The target was a bacterial cysteine-rich small domain-containing protein, and the binder was an antibody Fv. The site was a lysine-rich surface made mostly of loops, with some strand and helix. All structures and binding effects here are computed estimates that would have to be confirmed experimentally.

Target: MSENYKFVQNTKCEYFPCHKVKNKDKFNCLFCFCPLYMLKDKCGGNFKYKNGIKDCSDCTIPHSENGYDYIMSKMDEVIKKGSERD

Starting antibody: VH: QVQLVQSGAEVKKPGSSVKVSCKASGGTYNYGYVSWVRQAPGQGLEWMGWIDPNLGNDNYAQKFQGRVIITADESSNTAYMELNSLKSEDTAVYYCAKKVMRPIDDDSEYGYIQIYIWGQGTMVTVSS VL: DIVLTQTPLSLPVSLGDQASISCRSSQSLLEDYDYDLLHWYLQKPGQSPKLLIYKASNRLSGVPDRFSGSGSGTDFTLKISRVEAEDLGVYFCSQESDSGILTFGAGTKLELK

Modelled complex:
Amino acid sequence: MSENYKFVQNTKCEYFPCHKVKNKDKFNCLFCFCPLYMLKDKCGGNFKYKNGIKDCSDCTIPHSENGYDYIMSKMDEVIKKGSERD
Amino acid sequence: QVQLVQSGAEVKKPGSSVKVSCKASGGTYNYGYVSWVRQAPGQGLEWMGWIDPNLGNDNYAQKFQGRVIITADESSNTAYMELNSLKSEDTAVYYCAKKVMRPIDDDSEYGYIQIYIWGQGTMVTVSS
Amino acid sequence: DIVLTQTPLSLPVSLGDQASISCRSSQSLLEDYDYDLLHWYLQKPGQSPKLLIYKASNRLSGVPDRFSGSGSGTDFTLKISRVEAEDLGVYFCSQESDSGILTFGAGTKLELK
């Protein structure tokens, strides 16, 4: 079975590549809107808080070749957070 | 637990080059910058540059621009710093420092912090 | 470009004394973040720097509670309530910019009188 589901590039995006990268062919757009955002300080990525808002604009985990596997390794926690009812 | 192990001490002649390695071992490799920092004998710490192993992009201190090349090999969990055209004033201990995510407590109950862990240092001596 | 200025550069003490080390930043560290990415390290002879305090005032797990950090913006202080022999060495403050550039103070040598 192929692993095509782990990687996609949006080469038509006006911001592609949205980070400085040495090899554009390895730039992954699959999780451009990263689900780990809701894990707050537990996401494992490069984040900062500015004006009370979590800013992940310098985080490169979602765009790395191994980004899919890393993000999916934390998805149980994301699902738990998203399943919490008011 | 991630540890950084650097290559051994080197003695070099002026005008030559040195390449120091920094291997992450002993745990899951976390994404983050790998910085190189040097310390001349009896002196303070001086940042040289970093690499982001995720995308291969780098950033160098102006003082070292054109003389330093920082690379990473993700398959071996190893970063490298190469310093060219060595001078006697380049005699220093060279450290790698990797940005890692670490739980605040053993159970990660209070969340995580982003900190740098440091290699043991590599003494590079440049002498005629 | 941020400059961190530490004072004093040498701090002779007796064991059991209180020690206080200052770090001043040339610019406020709150311009890019809601918190100060100002950290305190101890470097013992022949060793790499070891983190004690992160984000100005937070003690790393395993660091004794006699260490405390305070301050915000431009002025930061590390205090040791009762100096022990294992606390001797060189203390550095450091900061990280939003582009990942690391800056260090010149260091404060804590030594016996």

Numbering runs sequentially along each chain, rather than by an antibody scheme. Antibody residues are marked heavy or light, and the rest are the target's.

At the start, heavy CDR2 lay across the target's His19 to Lys22 and the helix carrying Thr60. Heavy CDR3 met the Lys42 to Phe47 loop, and light CDR1 ran along Lys48 to Gly52. A script chose the substitutions, making each variant from the current lead.

Introducing heavy Asn54 to His and heavy Leu55 to Phe gave a predicted decline in binding. The asparagine had hydrogen bonded to target Thr60, while the leucine nestled among target His19, Val21, Phe27, Thr60 and His63. Rings may have been too bulky here, but the variant had no reliable pose to check.

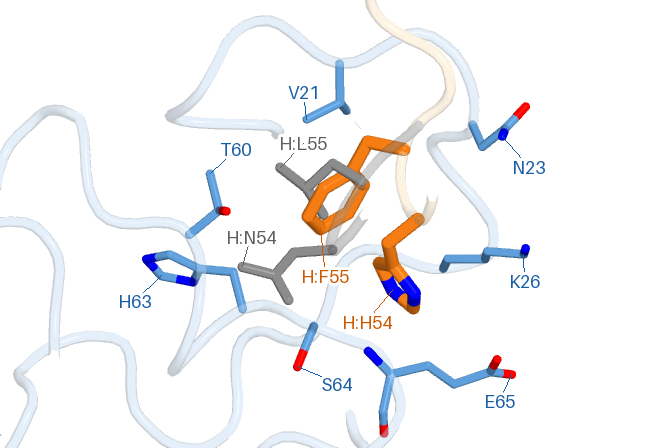
Heavy Asn54 to His and Leu55 to Phe near target Val21, Thr60 and His63, with old side chains gray, new ones orange and target residues blue. Dashes in these pictures mark polar contacts in a single prediction; the text counts only contacts that most of the models share.

In the screen, heavy Gly56 to Asp with heavy Asn57 to Asp was predicted to weaken binding. In CDR2, the glycine had grazed target Lys22 and the asparagine had rested against target Lys20. Acids beside lysines sound attractive, but the complex could not be modelled with confidence. Adjacent carboxylates may have repelled each other.

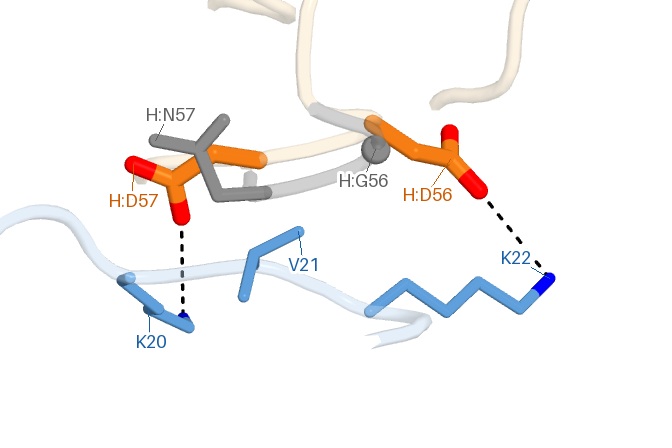
Heavy Gly56 to Asp and Asn57 to Asp beside target Lys20, Val21 and Lys22.

After heavy Ile113 to Val and light Asp98 to Glu, predicted affinity was about the same. Neither heavy side chain made lasting target contact. In light CDR3, the longer glutamate formed a salt bridge with target Lys48, which the aspartate had only brushed. Exposed ion pairs often gain little over hydration, and the starting design stayed the lead.

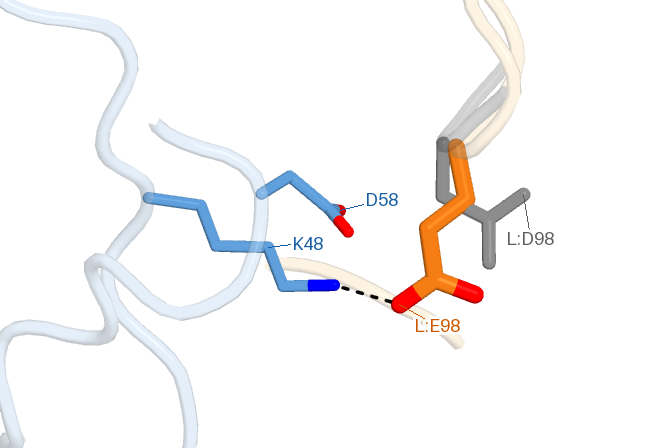
Light Asp98 to Glu near target Lys48 and Asp58.

For heavy Gly111 to Thr with heavy Gln114 to Arg, binding was expected to be weaker than the current lead's. In CDR3, the glycine had no regular target contact, while the glutamine hydrogen bonded to the target's Gly45 backbone and leaned on its Phe47. No dependable pose emerged. Arginine may have been unwelcome near target Lys48, or the loop may have needed glycine's flexibility.

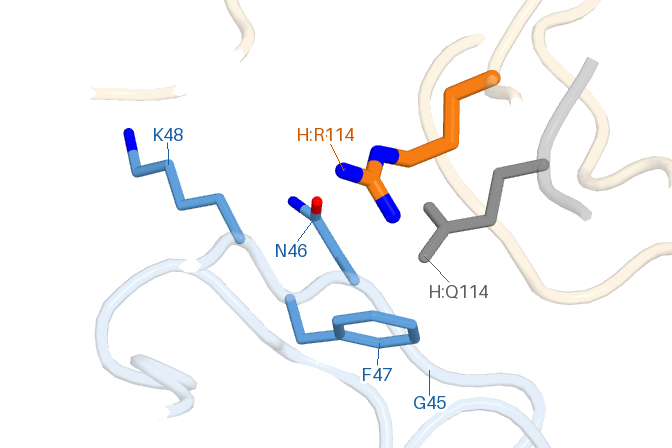
Heavy Gln114 to Arg beside target Gly45, Asn46, Phe47 and Lys48.

Introducing heavy Gly32 to Gln and light Asp32 to Tyr, one in each CDR1, improved predicted binding. The glutamine reached target Asn46, where glycine had offered nothing. The aspartate had only skimmed target Lys48 and Lys50, whereas the tyrosine residue made a backbone hydrogen bond with that Lys50. Light Leu37 also settled against target Lys48, though heavy Lys99 came close to the same positive charge. Either substitution could have helped, and both were carried forward.

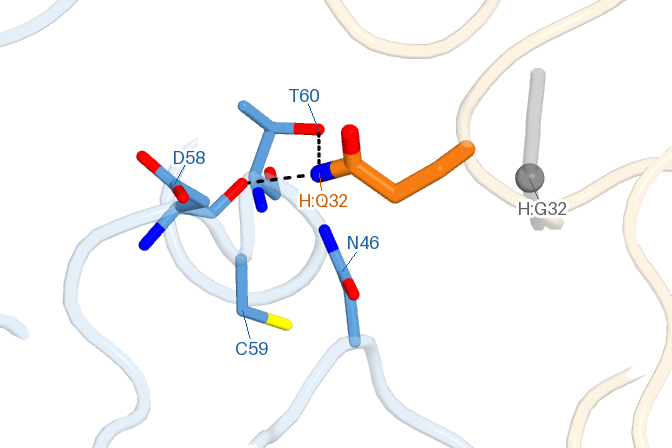
Heavy Gly32 to Gln near target Asn46, Asp58, Cys59 and Thr60.

Light Leu30 to Phe with light Tyr35 to Gln was predicted to weaken binding sharply. The leucine had stood clear of the target, but the tyrosine had lain against target Lys48 and Tyr49 and hydrogen bonded to the latter's backbone. Losing that broad ring was a plausible cause, though the model could not place the variant reliably.

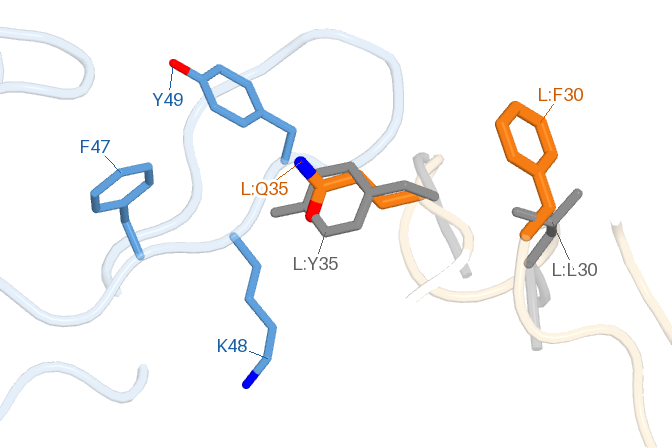
Light Tyr35 to Gln and Leu30 to Phe, with target Phe47, Lys48 and Tyr49.

After light Asp34 to Thr and light Leu37 to Gln, predicted affinity was much lower. The aspartate had paired backbones with target Tyr49 and hydrogen bonded to the main chain of target Asn51 and Gly52. A carboxylate suits backbone NH groups, which threonine probably served less well. Glutamine also replaced the leucine's nonpolar surface beside target Lys48. The binding mode was left unresolved.

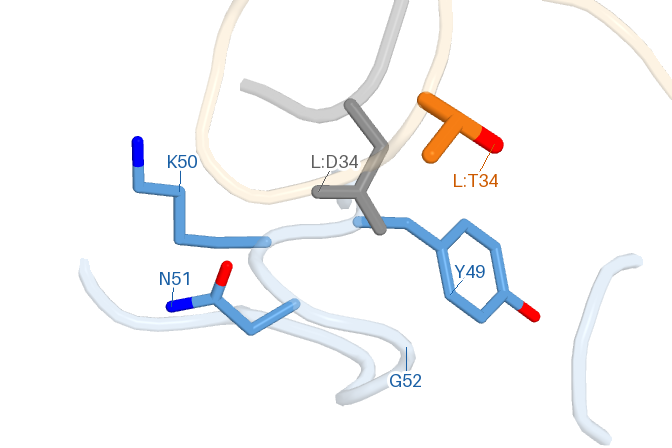
Light Asp34 to Thr, laid onto the earlier pose, beside target Tyr49 to Gly52.

For heavy Asn30 to Phe with heavy Asp52 to Gly, expected binding fell far below the current lead's. The CDR1 asparagine had no steady partner on the target, but the CDR2 aspartate had hydrogen bonded to target Thr60. Glycine removed that acceptor and may have loosened the loop, although no trustworthy structure was available to confirm it.

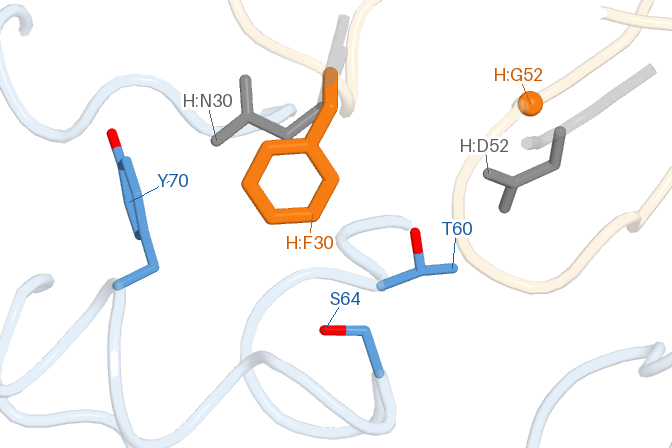
Heavy Asn30 to Phe and Asp52 to Gly, with target Thr60, Ser64 and Tyr70.

Introducing heavy Leu55 to Gln and light Tyr32 to His brought a large predicted decline, with no convincing pose. Putting an amide into the largely nonpolar pocket around target Val21 and Phe27 would probably carry a desolvation cost. The histidine may also have disturbed the backbone bond to target Lys50.

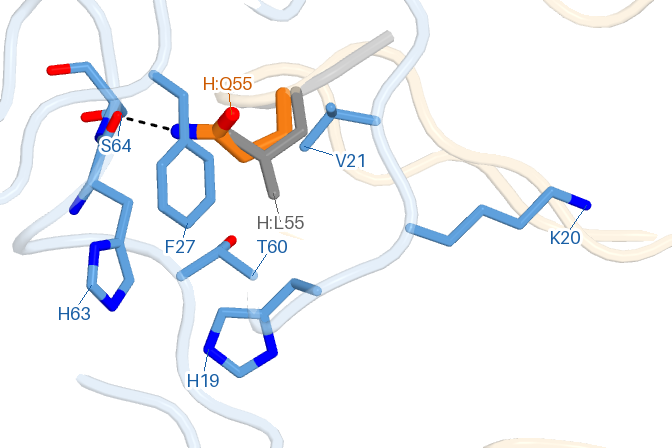
Heavy Leu55 to Gln among target His19, Val21, Phe27, Thr60 and His63.

Heavy Gly56 to Asp with heavy Tyr110 to His was predicted to strengthen binding. The aspartate formed a salt bridge with target Lys22, while neither side chain at the CDR3 position engaged the target. Heavy Gln32 also gained packing and a backbone hydrogen bond at target Thr60, and heavy Tyr31 reached target Asn46. The same aspartate had fared poorly alongside heavy Asn57 to Asp, suggesting that the neighbor or the double charge had been the problem, though the background differed too. This became the current lead.

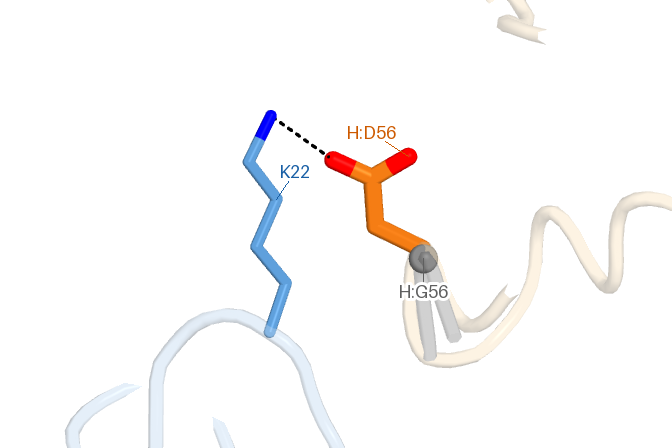
Heavy Gly56 to Asp beside target Lys22.

After heavy Tyr31 to Asn and heavy Tyr112 to Phe, predicted affinity was lower. The CDR1 tyrosine had spanned target Gly44, Gly45, Asn46 and Ile61, but asparagine kept only the isoleucine. Neighboring heavy Gln32 lost its bonds to the target's Asp58 and Thr60 backbone. Since the CDR3 phenylalanine still lay against target Lys42, the smaller CDR1 side chain seemed the likelier cause.

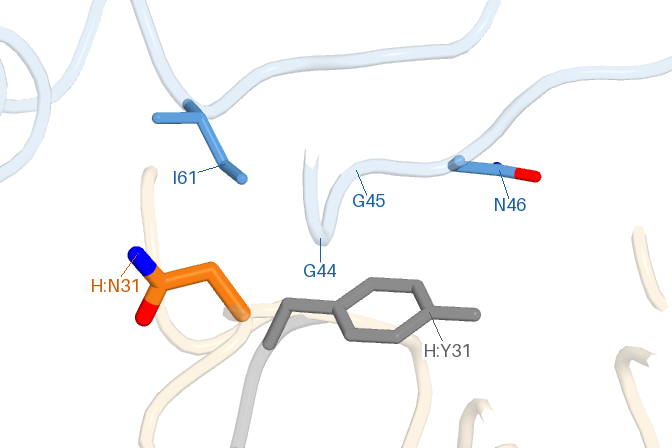
Heavy Tyr31 to Asn near target Gly44, Gly45, Asn46 and Ile61.

For heavy Tyr31 to Trp with heavy Leu55 to Gly, binding was expected to be far weaker than the current lead's. The antibody's placement became uncertain. Glycine would have emptied the target's Val21 and Phe27 pocket, and tryptophan may have crowded its Gly44 loop.

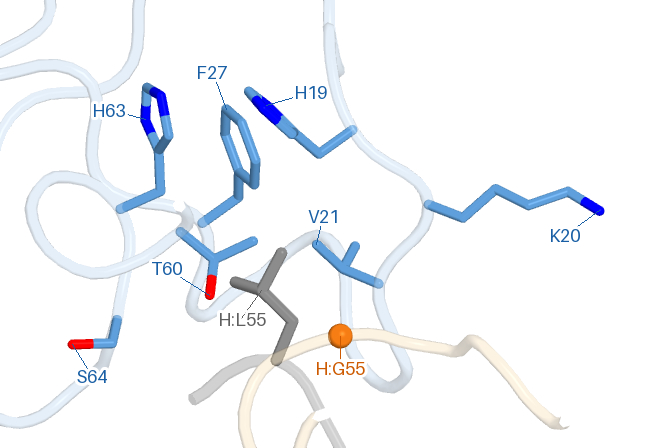
Heavy Leu55 to Gly among target His19, Val21, Phe27, Thr60 and His63.

Introducing heavy Leu55 to Gln and heavy Tyr112 to Gln produced a steep predicted decline, without a credible complex. Besides making the pocket residue polar, it removed the ring beside target Lys42. Glutamine at heavy 55 had now done badly with different partners, which pointed toward it without isolating it.

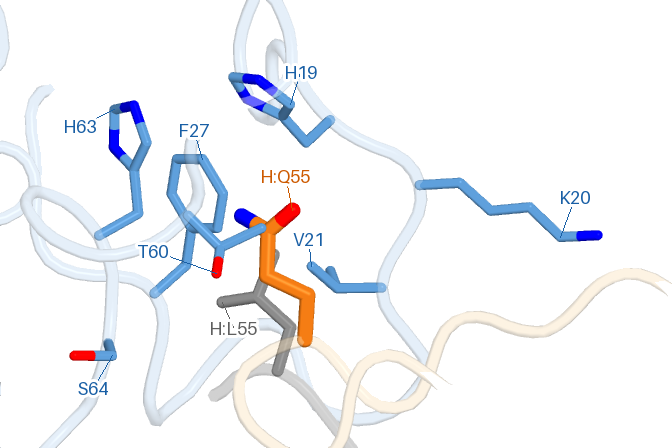
Heavy Leu55 to Gln facing target Val21, Phe27, Thr60 and His63.

Light Leu30 to Asp with light Ala56 to Val, in CDR1 and CDR2, was predicted to strengthen binding. Neither position held a target contact before or after. Light Tyr32 gained packing against target Lys50, but heavy Tyr31 lost target Gly45 and Asn46, and heavy Asp58 lost a salt bridge to target Lys20. The contacts did not clearly explain the result, so loop shape or long-range charge attraction remained guesses. Both substitutions were kept.

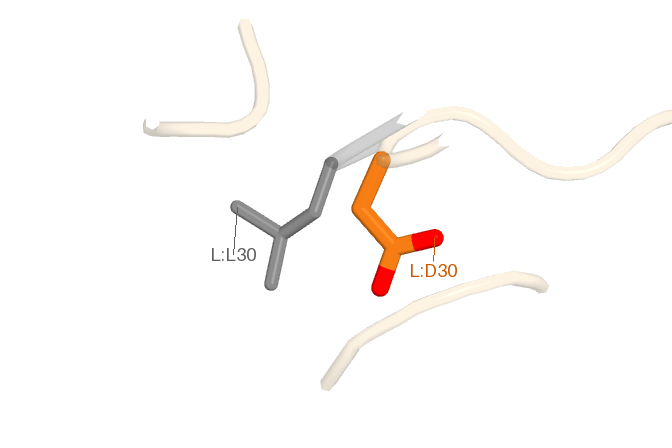
Light Leu30 to Asp, with no target residue close enough to be drawn.

After heavy Asn57 to Leu and light Tyr32 to Pro, predicted affinity dropped heavily and no pose could be trusted. The asparagine had hydrogen bonded to the target's Lys20 backbone, which a leucine side chain cannot do. Proline removed the ring against target Lys50 and may have distorted light CDR1.

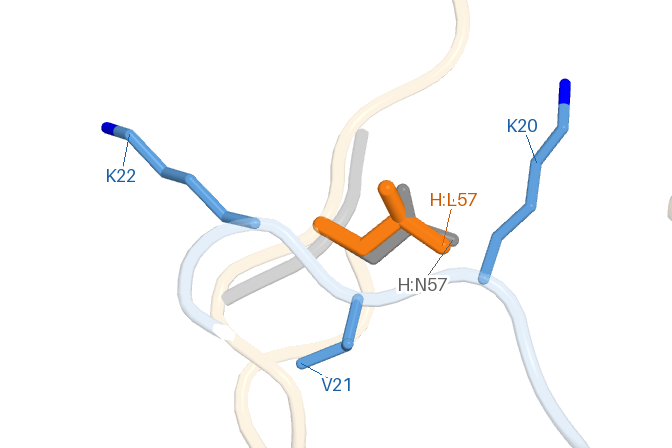
Heavy Asn57 to Leu beside target Lys20, Val21 and Lys22.

For heavy Tyr112 to Ser with light Tyr35 to Arg, expected binding was weaker than the current lead's. Serine gave up target Lys42 and merely brushed target Asp41. Arginine lost the tyrosine's hold on target Lys48 and Tyr49, perhaps helped along by charge repulsion. Light Asp34 also slipped from target Lys50 and Asn51, and a new salt bridge between light Asp98 and target Lys48 apparently did not compensate.

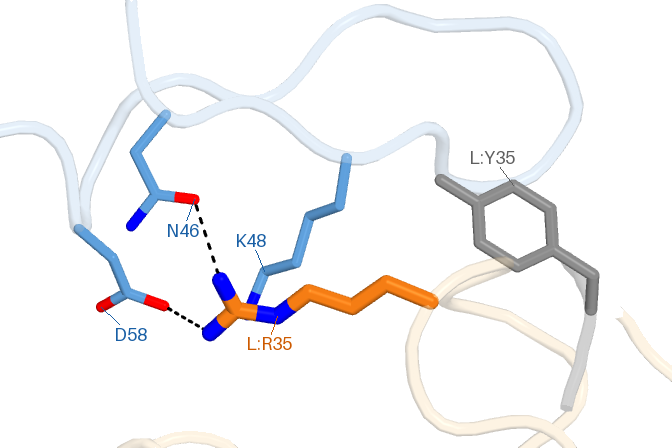
Light Tyr35 to Arg near target Asn46, Lys48 and Asp58, with the old binder laid onto the new pose.

Introducing heavy Leu55 to Tyr and heavy Tyr112 to Pro caused a large predicted decline. Tyrosine may have overfilled the leucine's pocket, while proline removed the ring at target Lys42 and would have constrained CDR3. With the pose in doubt, these effects could not be separated.

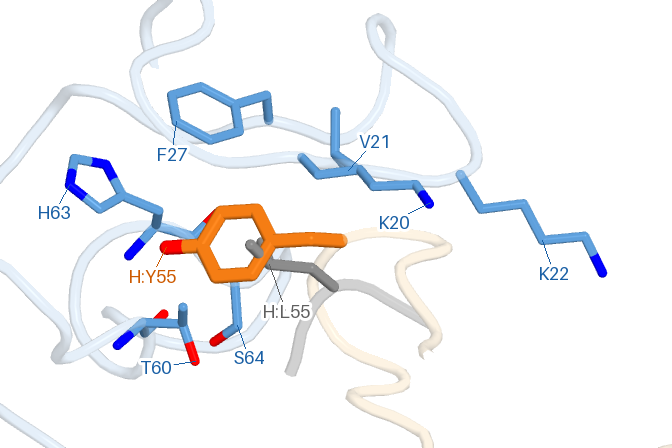
Heavy Leu55 to Tyr, laid onto the earlier pose, near target Val21, Phe27, Thr60 and His63.

The best design overall carried heavy Gly32 to Gln, Gly56 to Asp and Tyr110 to His, plus light Leu30 to Asp, Asp32 to Tyr and Ala56 to Val. Its predicted binding was far better than the start's, with moderate confidence in the interface.

Best design: VH: QVQLVQSGAEVKKPGSSVKVSCKASGGTYNYQYVSWVRQAPGQGLEWMGWIDPNLDNDNYAQKFQGRVIITADESSNTAYMELNSLKSEDTAVYYCAKKVMRPIDDDSEHGYIQIYIWGQGTMVTVSS VL: DIVLTQTPLSLPVSLGDQASISCRSSQSLDEYYDYDLLHWYLQKPGQSPKLLIYKVSNRLSGVPDRFSGSGSGTDFTLKISRVEAEDLGVYFCSQESDSGILTFGAGTKLELK

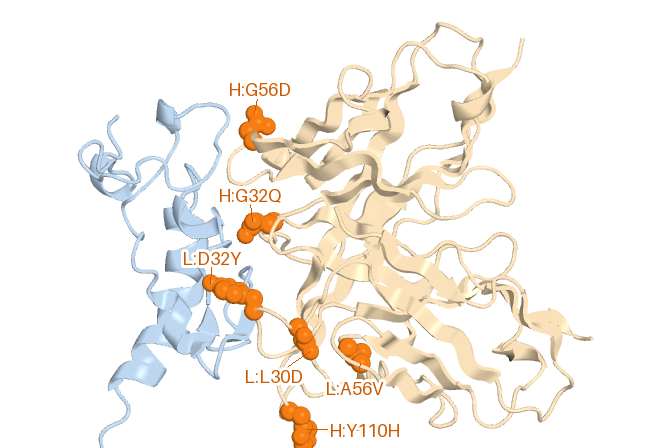
The whole final complex, with the target pale blue, the antibody pale orange and side chains that differ from the start as orange spheres.

The predictions favored a medium-sized nonpolar side chain, heavy Leu55, in the target's Val21 and Phe27 pocket. Around it they favored hydrogen bonders: heavy Gln32, Asp52 and Asn54 at target Thr60, and heavy Asn57 at the target's Lys20 backbone. Heavy Asp56 supplied an acid for target Lys22. Across the site, they favored light Asp34 and heavy Gln114 for exposed target backbone, and rings at heavy 31 and 112 and light 32 and 35, lying against the target's Gly44 loop and lysines.

Since substitutions came in pairs, these preferences remained inferences. The predictions argued against aromatic, polar or missing side chains at heavy 55, prolines in place of contacting tyrosines, arginines near target Lys48, and counting on a salt bridge to replace lost packing.